Researcher: The target is Peptide methionine sulfoxide reductase MsrA, with this sequence: MAAQTQRAVLAGGCFWGMEELIRRLPGVTATRVGYTGGDVPNATYRNHGTHAEAIEILFDPEATDYRALLEFFFQIHDPSTKNRQGNDIGLSYRSAIYYVDDEQKRIAEDTIADVDASGLWPGKVVTEVEPVGPFWEAEPEHQDYLQRYPDGYTCHFPRPGWRLPARSGSEG
The starting minibinder has 64 residues: QYPYFKTFEEGIEYAKREIRKRIERLKAASGAEAAHLRFELKYMLDKSQLDDEEEFKEIAKKLQ

Structure prediction before any mutation:
Amino acid sequence: MAAQTQRAVLAGGCFWGMEELIRRLPGVTATRVGYTGGDVPNATYRNHGTHAEAIEILFDPEATDYRALLEFFFQIHDPSTKNRQGNDIGLSYRSAIYYVDDEQKRIAEDTIADVDASGLWPGKVVTEVEPVGPFWEAEPEHQDYLQRYPDGYTCHFPRPGWRLPARSGSEG
Amino acid sequence: QYPYFKTFEEGIEYAKREIRKRIERLKAASGAEAAHLRFELKYMLDKSQLDDEEEFKEIAKKLQ
Repeated sequence: MAAQTQRAVLAGGCFWGMEELIRRLPGVTATRVGYTGGDVPNATYRNHGTHAEAIEILFDPEATDYRALLEFFFQIHDPSTKNRQGNDIGLSYRSAIYYVDDEQKRIAEDTIADVDASGLWPGKVVTEVEPVGPFWEAEPEHQDYLQRYPDGYTCHFPRPGWRLPARSGSEG
Repeated sequence: QYPYFKTFEEGIEYAKREIRKRIERLKAASGAEAAHLRFELKYMLDKSQLDDEEEFKEIAKKLQ
């Protein structure tokens, strides 16, 4: 197995829109959507307890990095609303970062601090930062949803003003 | 072009418009298209908690 492929797990609201936008990023090699961050086993859409809707992202660290993924994550969803995303209401649609190691935790915390300090977002970041746990893959009809239905529902959009300044050396 | 919303209320009104569009499409749809529209509408109403909205209560009940 290629030791260079890395994994990120993020929750930013309805996973249909999250998957469609994130899959298009350079360096993202695979995605799937599911339920994580709660404690119900064998989670489903109708029975996922305290899990969030989330996306699992596999990426090539030679082509992108975790910080870049997080900056896009913060550009496409509102991280300042607790237990909802736009008009999608409930614990399922909360903002969360599920880190796989201490490096991801550090980068997530640094990114949140930069977002808060920027004043460019509508409020204080309430994104949860938690260790990654079991990821329950969502039903097949939820995978690649907006590829099968390009005019399907989404509330995720890149917001032009929700962008941290480009970092020297990261522009490639 | 991505939609832009200044407020939560504008986002809710956008969601309602998208639901209404699909309800209209469903009236003329059959077969696989109708099945997809029913699935998507059920999901949209559930996650937005608009299924109890007076405008949508009847269609939400039918989509069960």
All of this is in silico: the structures are modelled and the binding outcomes are predictions from a model's interface score, not measurements.

Researcher: Trial 1 pairs Y2A with K47H. Y2, in the binder's N-terminal loop, packs against the target's F157 and P158. K47, on helix 2, packs on the target's C14, D88 and Y93, and its backbone hydrogen-bonds with that of I89. What is the expected affinity change for the Y2A/K47H variant?

Modeller: A decrease, so the starting design remains the incumbent. Neither new residue settles into a pose the model trusts. A likely factor is charge: lysine is positive beside the target's acidic D88, while histidine is mostly neutral. The lost Y2 ring may matter too, and this trial can't separate them.

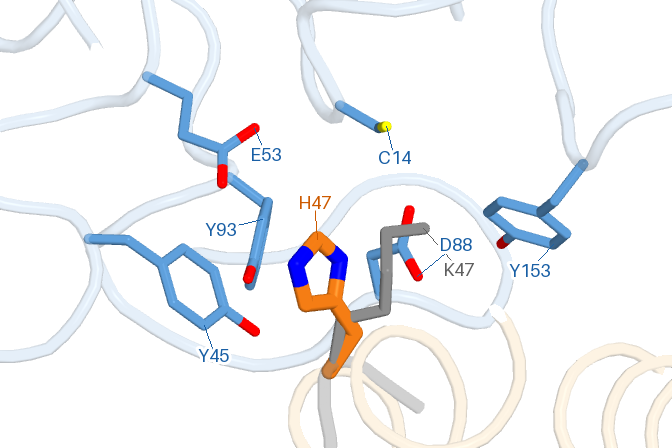
Close-up of K47H, with the old side chain in gray, the new one in orange and the target's C14, Y45, E53, D88, Y93 and Y153 in blue. In every panel, a dashed line is a polar contact in that particular model; a bond that most other predictions lack is treated as absent in the text.

Researcher: Trial 2 makes four swaps: F5L, I12T, F39M and Q49F. F5, in the first loop, has no lasting contact. I12, on helix 1, packs on the target's N87. F39, on helix 2, packs on W16, E141 and Y145. Q49, in the loop after helix 2, packs on I89 and hydrogen-bonds to its backbone. Any binding benefit from the set?

Modeller: No predicted benefit, and no harm; the incumbent stays. T12 and M39 make only light contact, with N87 and with E141 and Y145 respectively. F49 still packs on I89 but gives up the hydrogen bond. Meanwhile the binder's R22 gains packing on the target's Y153, which may offset some of the losses.

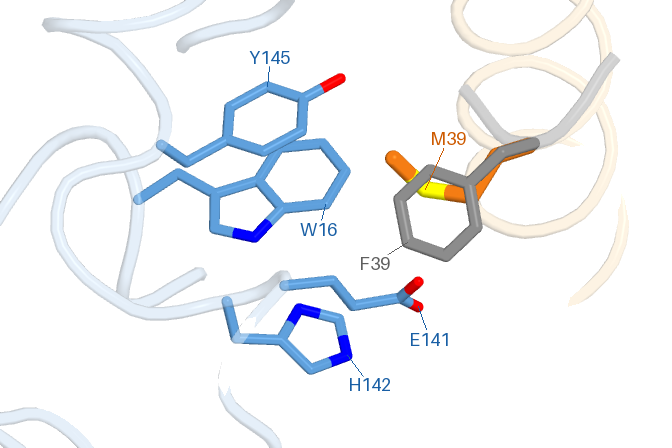
Close-up of F39M beside the target's W16, E141, H142 and Y145.

Researcher: Trial 3 combines I12L with K47E. I12 still packs on N87, and K47 still has C14, D88, Y93 and the backbone pairing with I89. Suppose both were introduced into the binder. What would happen to its binding?

Modeller: It would probably weaken, and the incumbent holds. L12 only grazes N87. E47 keeps all of K47's contacts, yet now sits near the target's E53 and D88, both acidic. Repulsion between like charges is the likely reason.

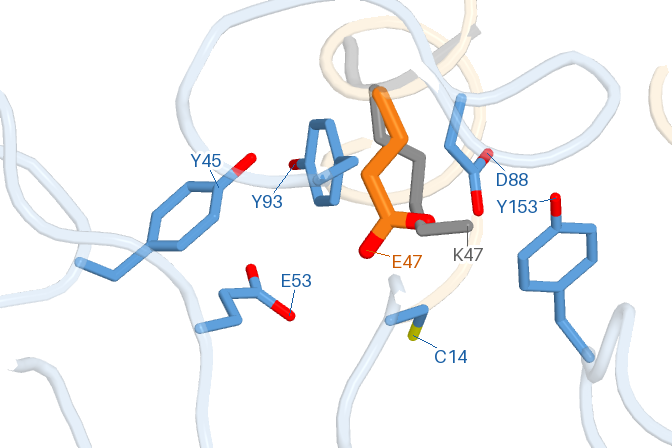
Close-up of K47E, with the target's C14, Y45, E53, D88, Y93 and Y153.

Researcher: Trial 4 is K6R with Y14Q. K6, in the first loop, touches nothing steadily, and Y14, on helix 1, just brushes the target's T154. Is the K6R/Y14Q variant going to bind the target worse?

Modeller: No, better, by the prediction. Both swaps carry forward in the new incumbent. Neither R6 nor Q14 makes a steady contact here, so the contacts don't explain the gain, and nothing shows which swap brings it.

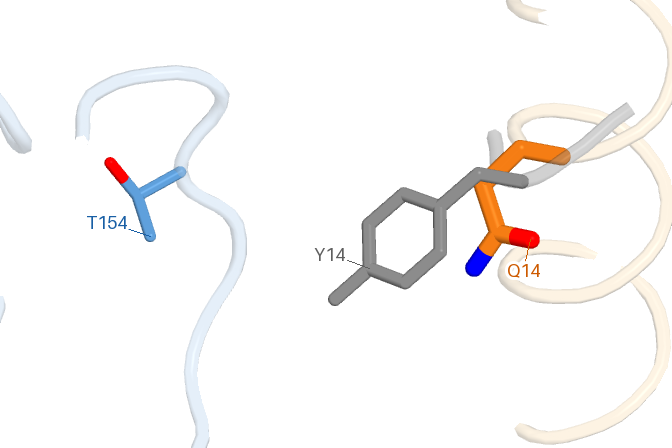
Close-up of Y14Q and the target's T154.

Researcher: Trial 5 changes F8N, E40R, Y43W and D46N. F8, on helix 1, packs on the target's R84 and I89. The rest are on helix 2: E40 hydrogen-bonds to Y145 and to the backbone of Y153, and packs on G152 and Y153; Y43 packs on C14, W16, Y45 and H142 and hydrogen-bonds to E53; D46 packs on and hydrogen-bonds to Y45. Does this variant enhance binding of the binder to the target?

Modeller: No, it is predicted to reduce binding by a large margin, so the incumbent stays. None of the four new residues has a trustworthy pose. Four contact residues change at once, so no single swap can be blamed, though putting polar asparagine in place of greasy F8 plausibly hurts.

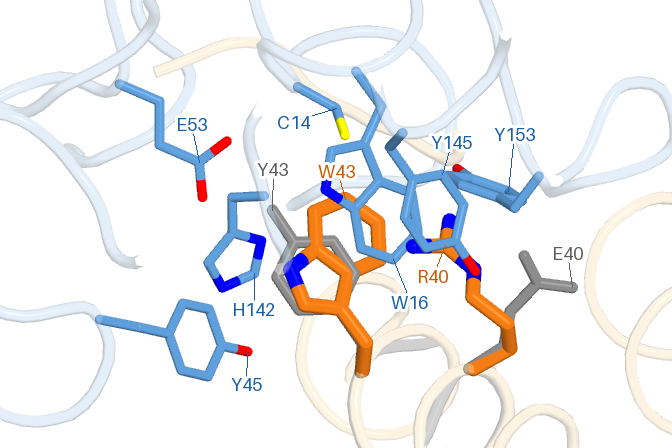
Close-up of E40R and Y43W, the variant laid onto the earlier design's pose, with the target's C14, W16, Y45, E53, H142, Y145 and Y153.

Researcher: Trial 6 brings F5P and F39L. F5 still lacks a steady contact; F39 packs on the target's W16, E141 and Y145. What is the expected affinity change for the F5P/F39L variant?

Modeller: An increase. Both swaps join the incumbent. P5 lightly touches the target's G86 and N87, while L39 keeps only a faint contact with E141. Elsewhere, the binder's Y4 now packs on D78, and Y43 packs on and hydrogen-bonds to E141. Those gains may outweigh what residue 39 gives up, but the two swaps aren't separated.

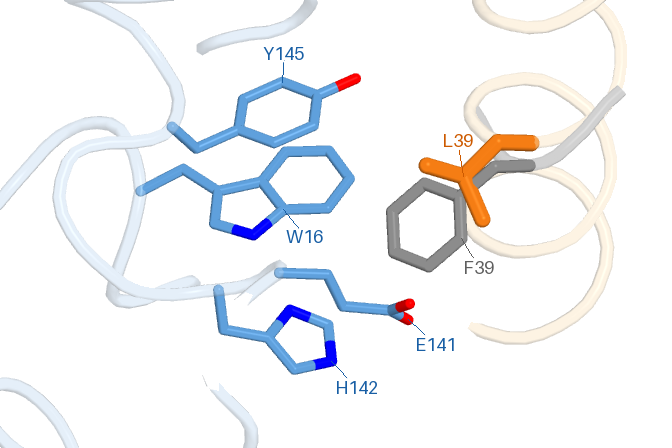
Close-up of F39L beside the target's W16, E141, H142 and Y145.

Researcher: Trial 7 tests F8L and E40L. In the incumbent, F8 packs on I89, and E40 has its hydrogen bonds to Y145 and the Y153 backbone plus packing on G152 and Y153. Any binding benefit from the pair?

Modeller: None. It's a predicted liability, and the incumbent stays. L8 still packs on I89. L40 packs on the target's W16 and Y153, but a leucine side chain can't hydrogen-bond, which is the likely cost. Y4 also loses D78, and Y43 its packing on E141.

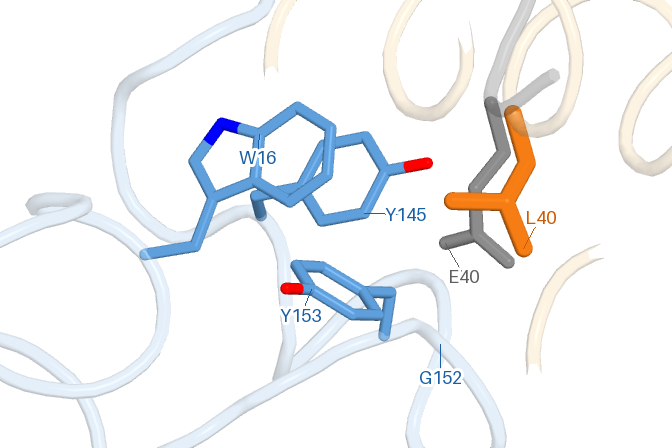
Close-up of E40L, with the target's W16, Y145, G152 and Y153.

Researcher: Trial 8 has Q1S, R22K, K47F and S48T. Q1, at the start of the chain, packs on the target's F157. R22, on helix 1, lightly meets D151, G152 and Y153. K47 packs on C14, W16, D88 and Y93, forms a salt bridge with E53 and keeps its backbone pairing with I89. S48, next along helix 2, brushes N87 and I89. Suppose all four were introduced into the binder. What would happen to its binding?

Modeller: It would likely weaken badly, so the incumbent is unchanged. The model isn't confident where any of the new residues sits. Phenylalanine has no charge to offer the target's E53 and D88, a probable part of the loss, though the other swaps may contribute.

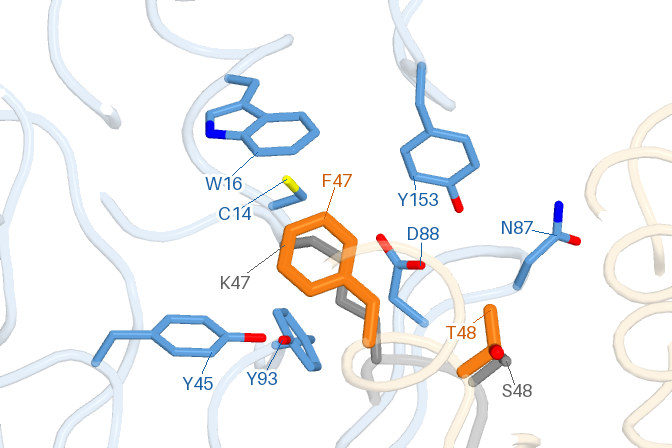
Close-up of K47F and S48T, with the target's C14, W16, Y45, N87, D88, Y93 and Y153.

Researcher: Trial 9 joins Y2P to E40L. Y2 packs on the target's T154 and C155 in the incumbent, and E40 has the same hydrogen bonds and packing as before. Is the Y2P/E40L variant going to bind the target worse?

Modeller: Yes, far worse by prediction; the incumbent stands. P2 finds no steady partner, and L40 packs only on W16. The binder probably loses an aromatic contact at one site and hydrogen bonds at the other.

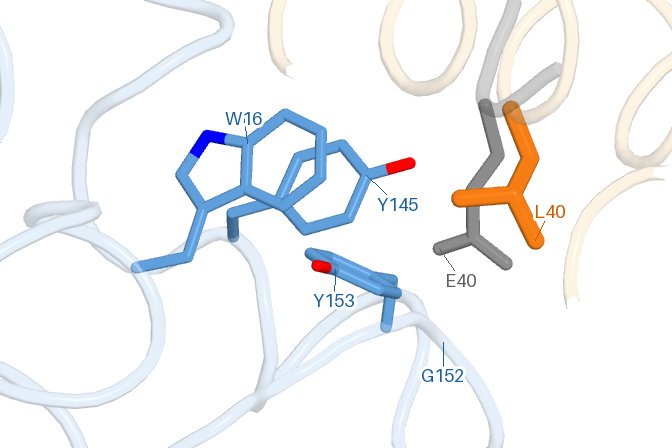
Close-up of E40L from the Y2P/E40L variant, with the target's W16, Y145, G152 and Y153.

Researcher: Trial 10 sets E40L beside S48A. E40's contacts are unchanged, and S48 only brushes N87 and I89. Does the E40L/S48A variant enhance binding of the binder to the target?

Modeller: No, the model expects reduced binding, and the incumbent remains. A48 keeps the same light touch as S48, while L40 again packs on W16 without E40's hydrogen bonds, so the loss more likely comes from position 40. New contacts from Y2 to N87 and from Y4 to Q85 and C155 don't rescue it; Y43 loses its packing on E141, and K47 its packing on C14.

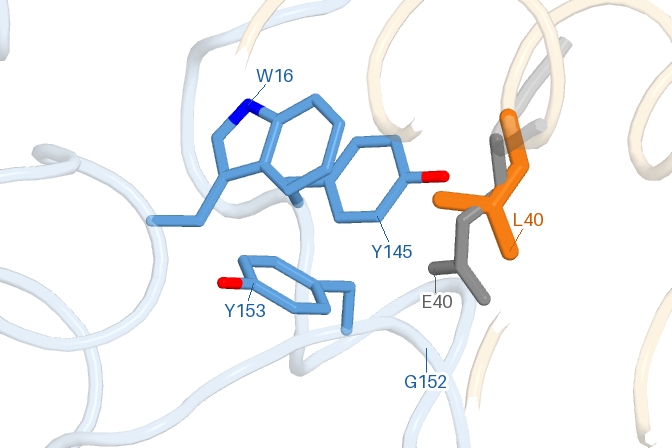
Close-up of E40L from the E40L/S48A variant, with the target's W16, Y145, G152 and Y153.

Researcher: Trial 11 is G11A, Q14N, E40Q and S48H. On helix 1, G11 lightly meets the target's G86 and N87, and Q14 packs on N87. On helix 2, E40 holds Y145, G152 and Y153, and S48 brushes N87 and I89. What is the expected affinity change for this variant?

Modeller: A large decrease, leaving the incumbent in place. No new residue has a confident position. Glutamine can still hydrogen-bond but lacks glutamate's negative charge; whether that matters here, or another swap does the damage, can't be told.

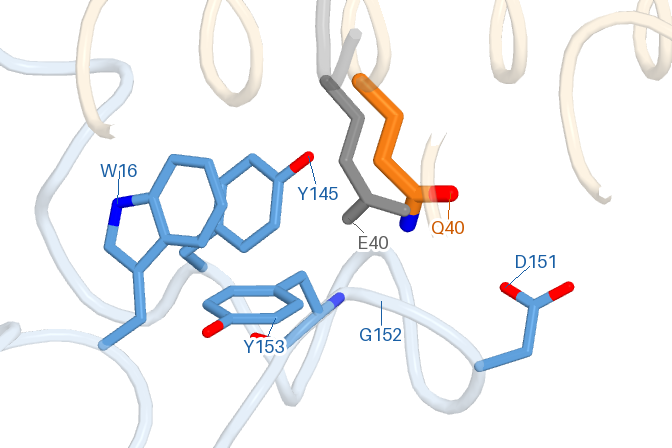
Close-up of E40Q, with the target's W16, Y145, D151, G152 and Y153.

Researcher: Trial 12 takes P5F, R6K, Q14Y and I59V. P5 lightly touches the target's G86 and N87, R6 brushes R84, and Q14 packs on N87. I59, on helix 3, has no steady contact. Any binding benefit from these?

Modeller: None; the prediction is weaker binding, and the incumbent stays. The first three swaps restore starting residues. F5 only grazes N87, K6 touches nothing steadily, and Y14 returns to brushing T154. Y4 also loses D78. Losing Q14's packing on N87 is one plausible cause among several.

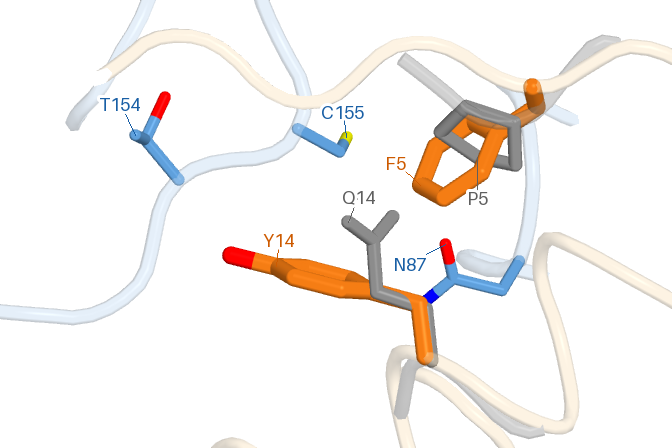
Close-up of P5F and Q14Y, the old binder laid onto the new pose, with the target's N87, T154 and C155.

Researcher: Trial 13 couples A15G with L39W. A15, on helix 1, packs on the target's N87, and L39 barely reaches E141. Suppose A15G and L39W were introduced into the binder. What would happen to its binding?

Modeller: It would probably weaken, so the incumbent keeps its place. W39 packs broadly, on W16, E141, H142 and Y145, and E40 gains packing on W16. But G15 hardly meets N87, Y43 loses both contacts with E141, and K47 loses W16. The new aromatic packing apparently doesn't cover those costs.

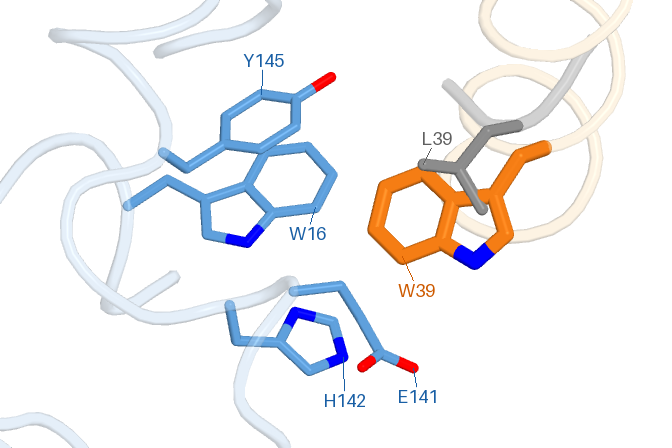
Close-up of L39W from the A15G/L39W variant, with the target's W16, E141, H142 and Y145.

Researcher: Trial 14 matches E40L with E58D. E40 still has its hydrogen bonds and packing, and E58, on helix 3, touches nothing steadily. Is the E40L/E58D variant going to bind the target worse?

Modeller: Yes, much worse by prediction; no change of incumbent. L40 packs on W16 alone, D58 contacts nothing, and Y43 loses its packing on E141. Losing E40's hydrogen bonds again fits the direction, but the contacts don't explain why the drop is so large.

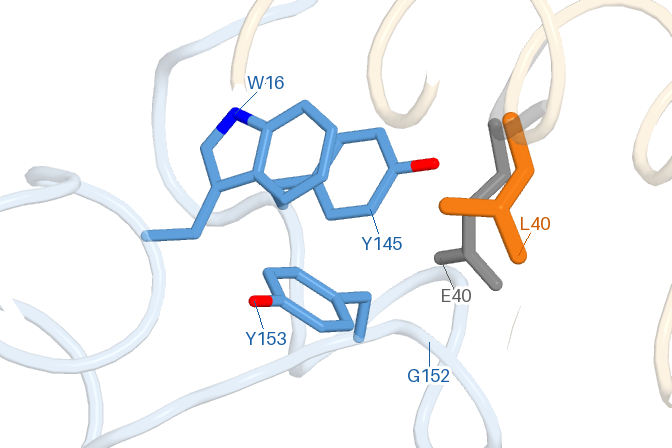
Close-up of E40L from the E40L/E58D variant, with the target's W16, Y145, G152 and Y153.

Researcher: Trial 15 makes G11A, A15G, L39W and D51E together. G11 lightly touches G86 and N87, A15 packs on N87, L39 barely reaches E141, and D51, in the loop after helix 2, has no steady contact. Does this variant enhance binding of the binder to the target?

Modeller: Yes, it is predicted to enhance binding, and all four swaps enter the incumbent. A11 packs on G86, and W39 packs on W16, E141, H142 and Y145. I12 packs on N87, R22 hydrogen-bonds to D151's backbone, and H36 packs on Y145. Y4 loses D78 and Y43 loses E141. Since A15G and L39W did worse as a pair, G11A, D51E or both seem to tip the balance; A11's added packing is a possible reason, as E51 touches nothing.

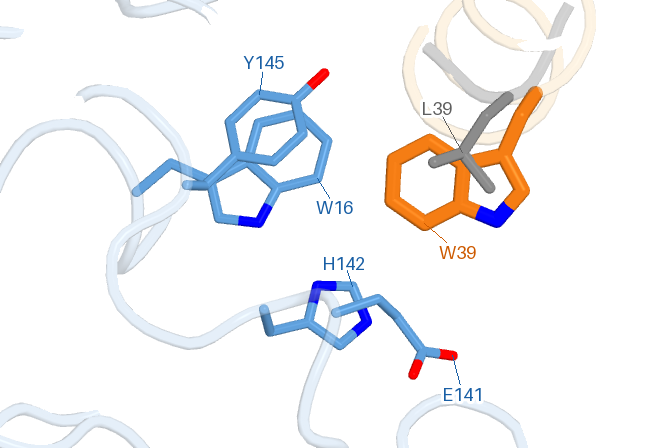
Close-up of L39W from the four-swap variant, with the target's W16, E141, H142 and Y145.

Researcher: Trial 16 swaps Y2A, F8E, H36I and Q49V. Y2 packs on the target's F157, and F8 on R84 and I89. H36, on helix 2, packs on Y145 and Y149 and hydrogen-bonds to Y145. Q49 packs on I89. What is the expected affinity change for this variant?

Modeller: A steep decrease, so the incumbent stands. None of the new side chains is placed with confidence. Isoleucine can't replace H36's hydrogen bond, and that may contribute, but four contacts change together and the blame can't be divided.

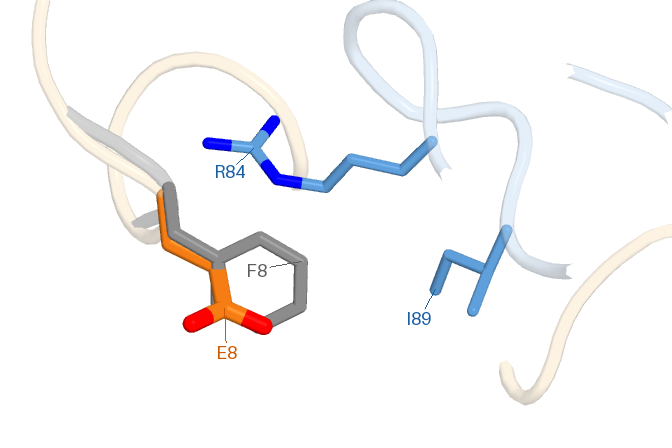
Close-up of F8E, the variant laid onto the earlier design's pose, with the target's R84 and I89.

Researcher: Which design is the overall best?

Modeller: The one from trial 15, predicted to bind far better than the start. It carries F5P, K6R, G11A, Y14Q, A15G, F39W and D51E: QYPYPRTFEEAIEQGKREIRKRIERLKAASGAEAAHLRWELKYMLDKSQLEDEEEFKEIAKKLQ

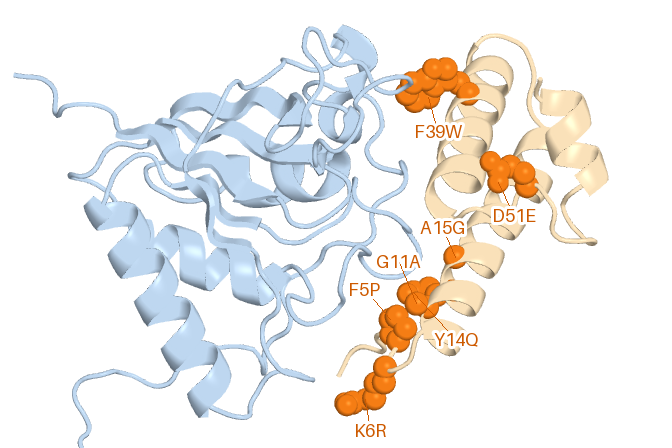
The whole final complex, with the target in pale blue, the binder in pale orange and the side chains that differ from the start as orange spheres.

Researcher: What does this target want from a binder?

Modeller: The predictions favor a glutamate at position 40, hydrogen-bonding to the target's Y145 and the backbone of Y153. Leucine there loses in four different pairings, including two whose partner swap changes little at the interface. Arginine and glutamine also lose, though in larger groups.

Position 47 favors lysine, close to the target's acidic E53 and D88. Histidine, glutamate and phenylalanine all fall short in combination, and glutamate has the clearest problem: like charges in close range.

The binder's Y2 and F8 supply packing near F157 and I89, and every variant that replaces either is predicted to be weaker. Leucine at 8 keeps the I89 contact, however, so the case against it is thin. H36, Y43 and D46 also bring polar contacts worth keeping, but each is tested only once, in a group.

Position 39 is more forgiving. Phenylalanine, methionine, leucine and tryptophan all appear in competitive designs, and tryptophan's value depends on its companions: it loses with A15G alone and wins once G11A and D51E are added.

So the predictions favor keeping the hydrogen-bonding acid at 40, the positive charge at 47 and the aromatic rings at 2 and 8. They advise against greasy replacements at 40, acids at 47, and replacing several contact residues at once. More packing at one position isn't enough if its neighbors lose their contacts.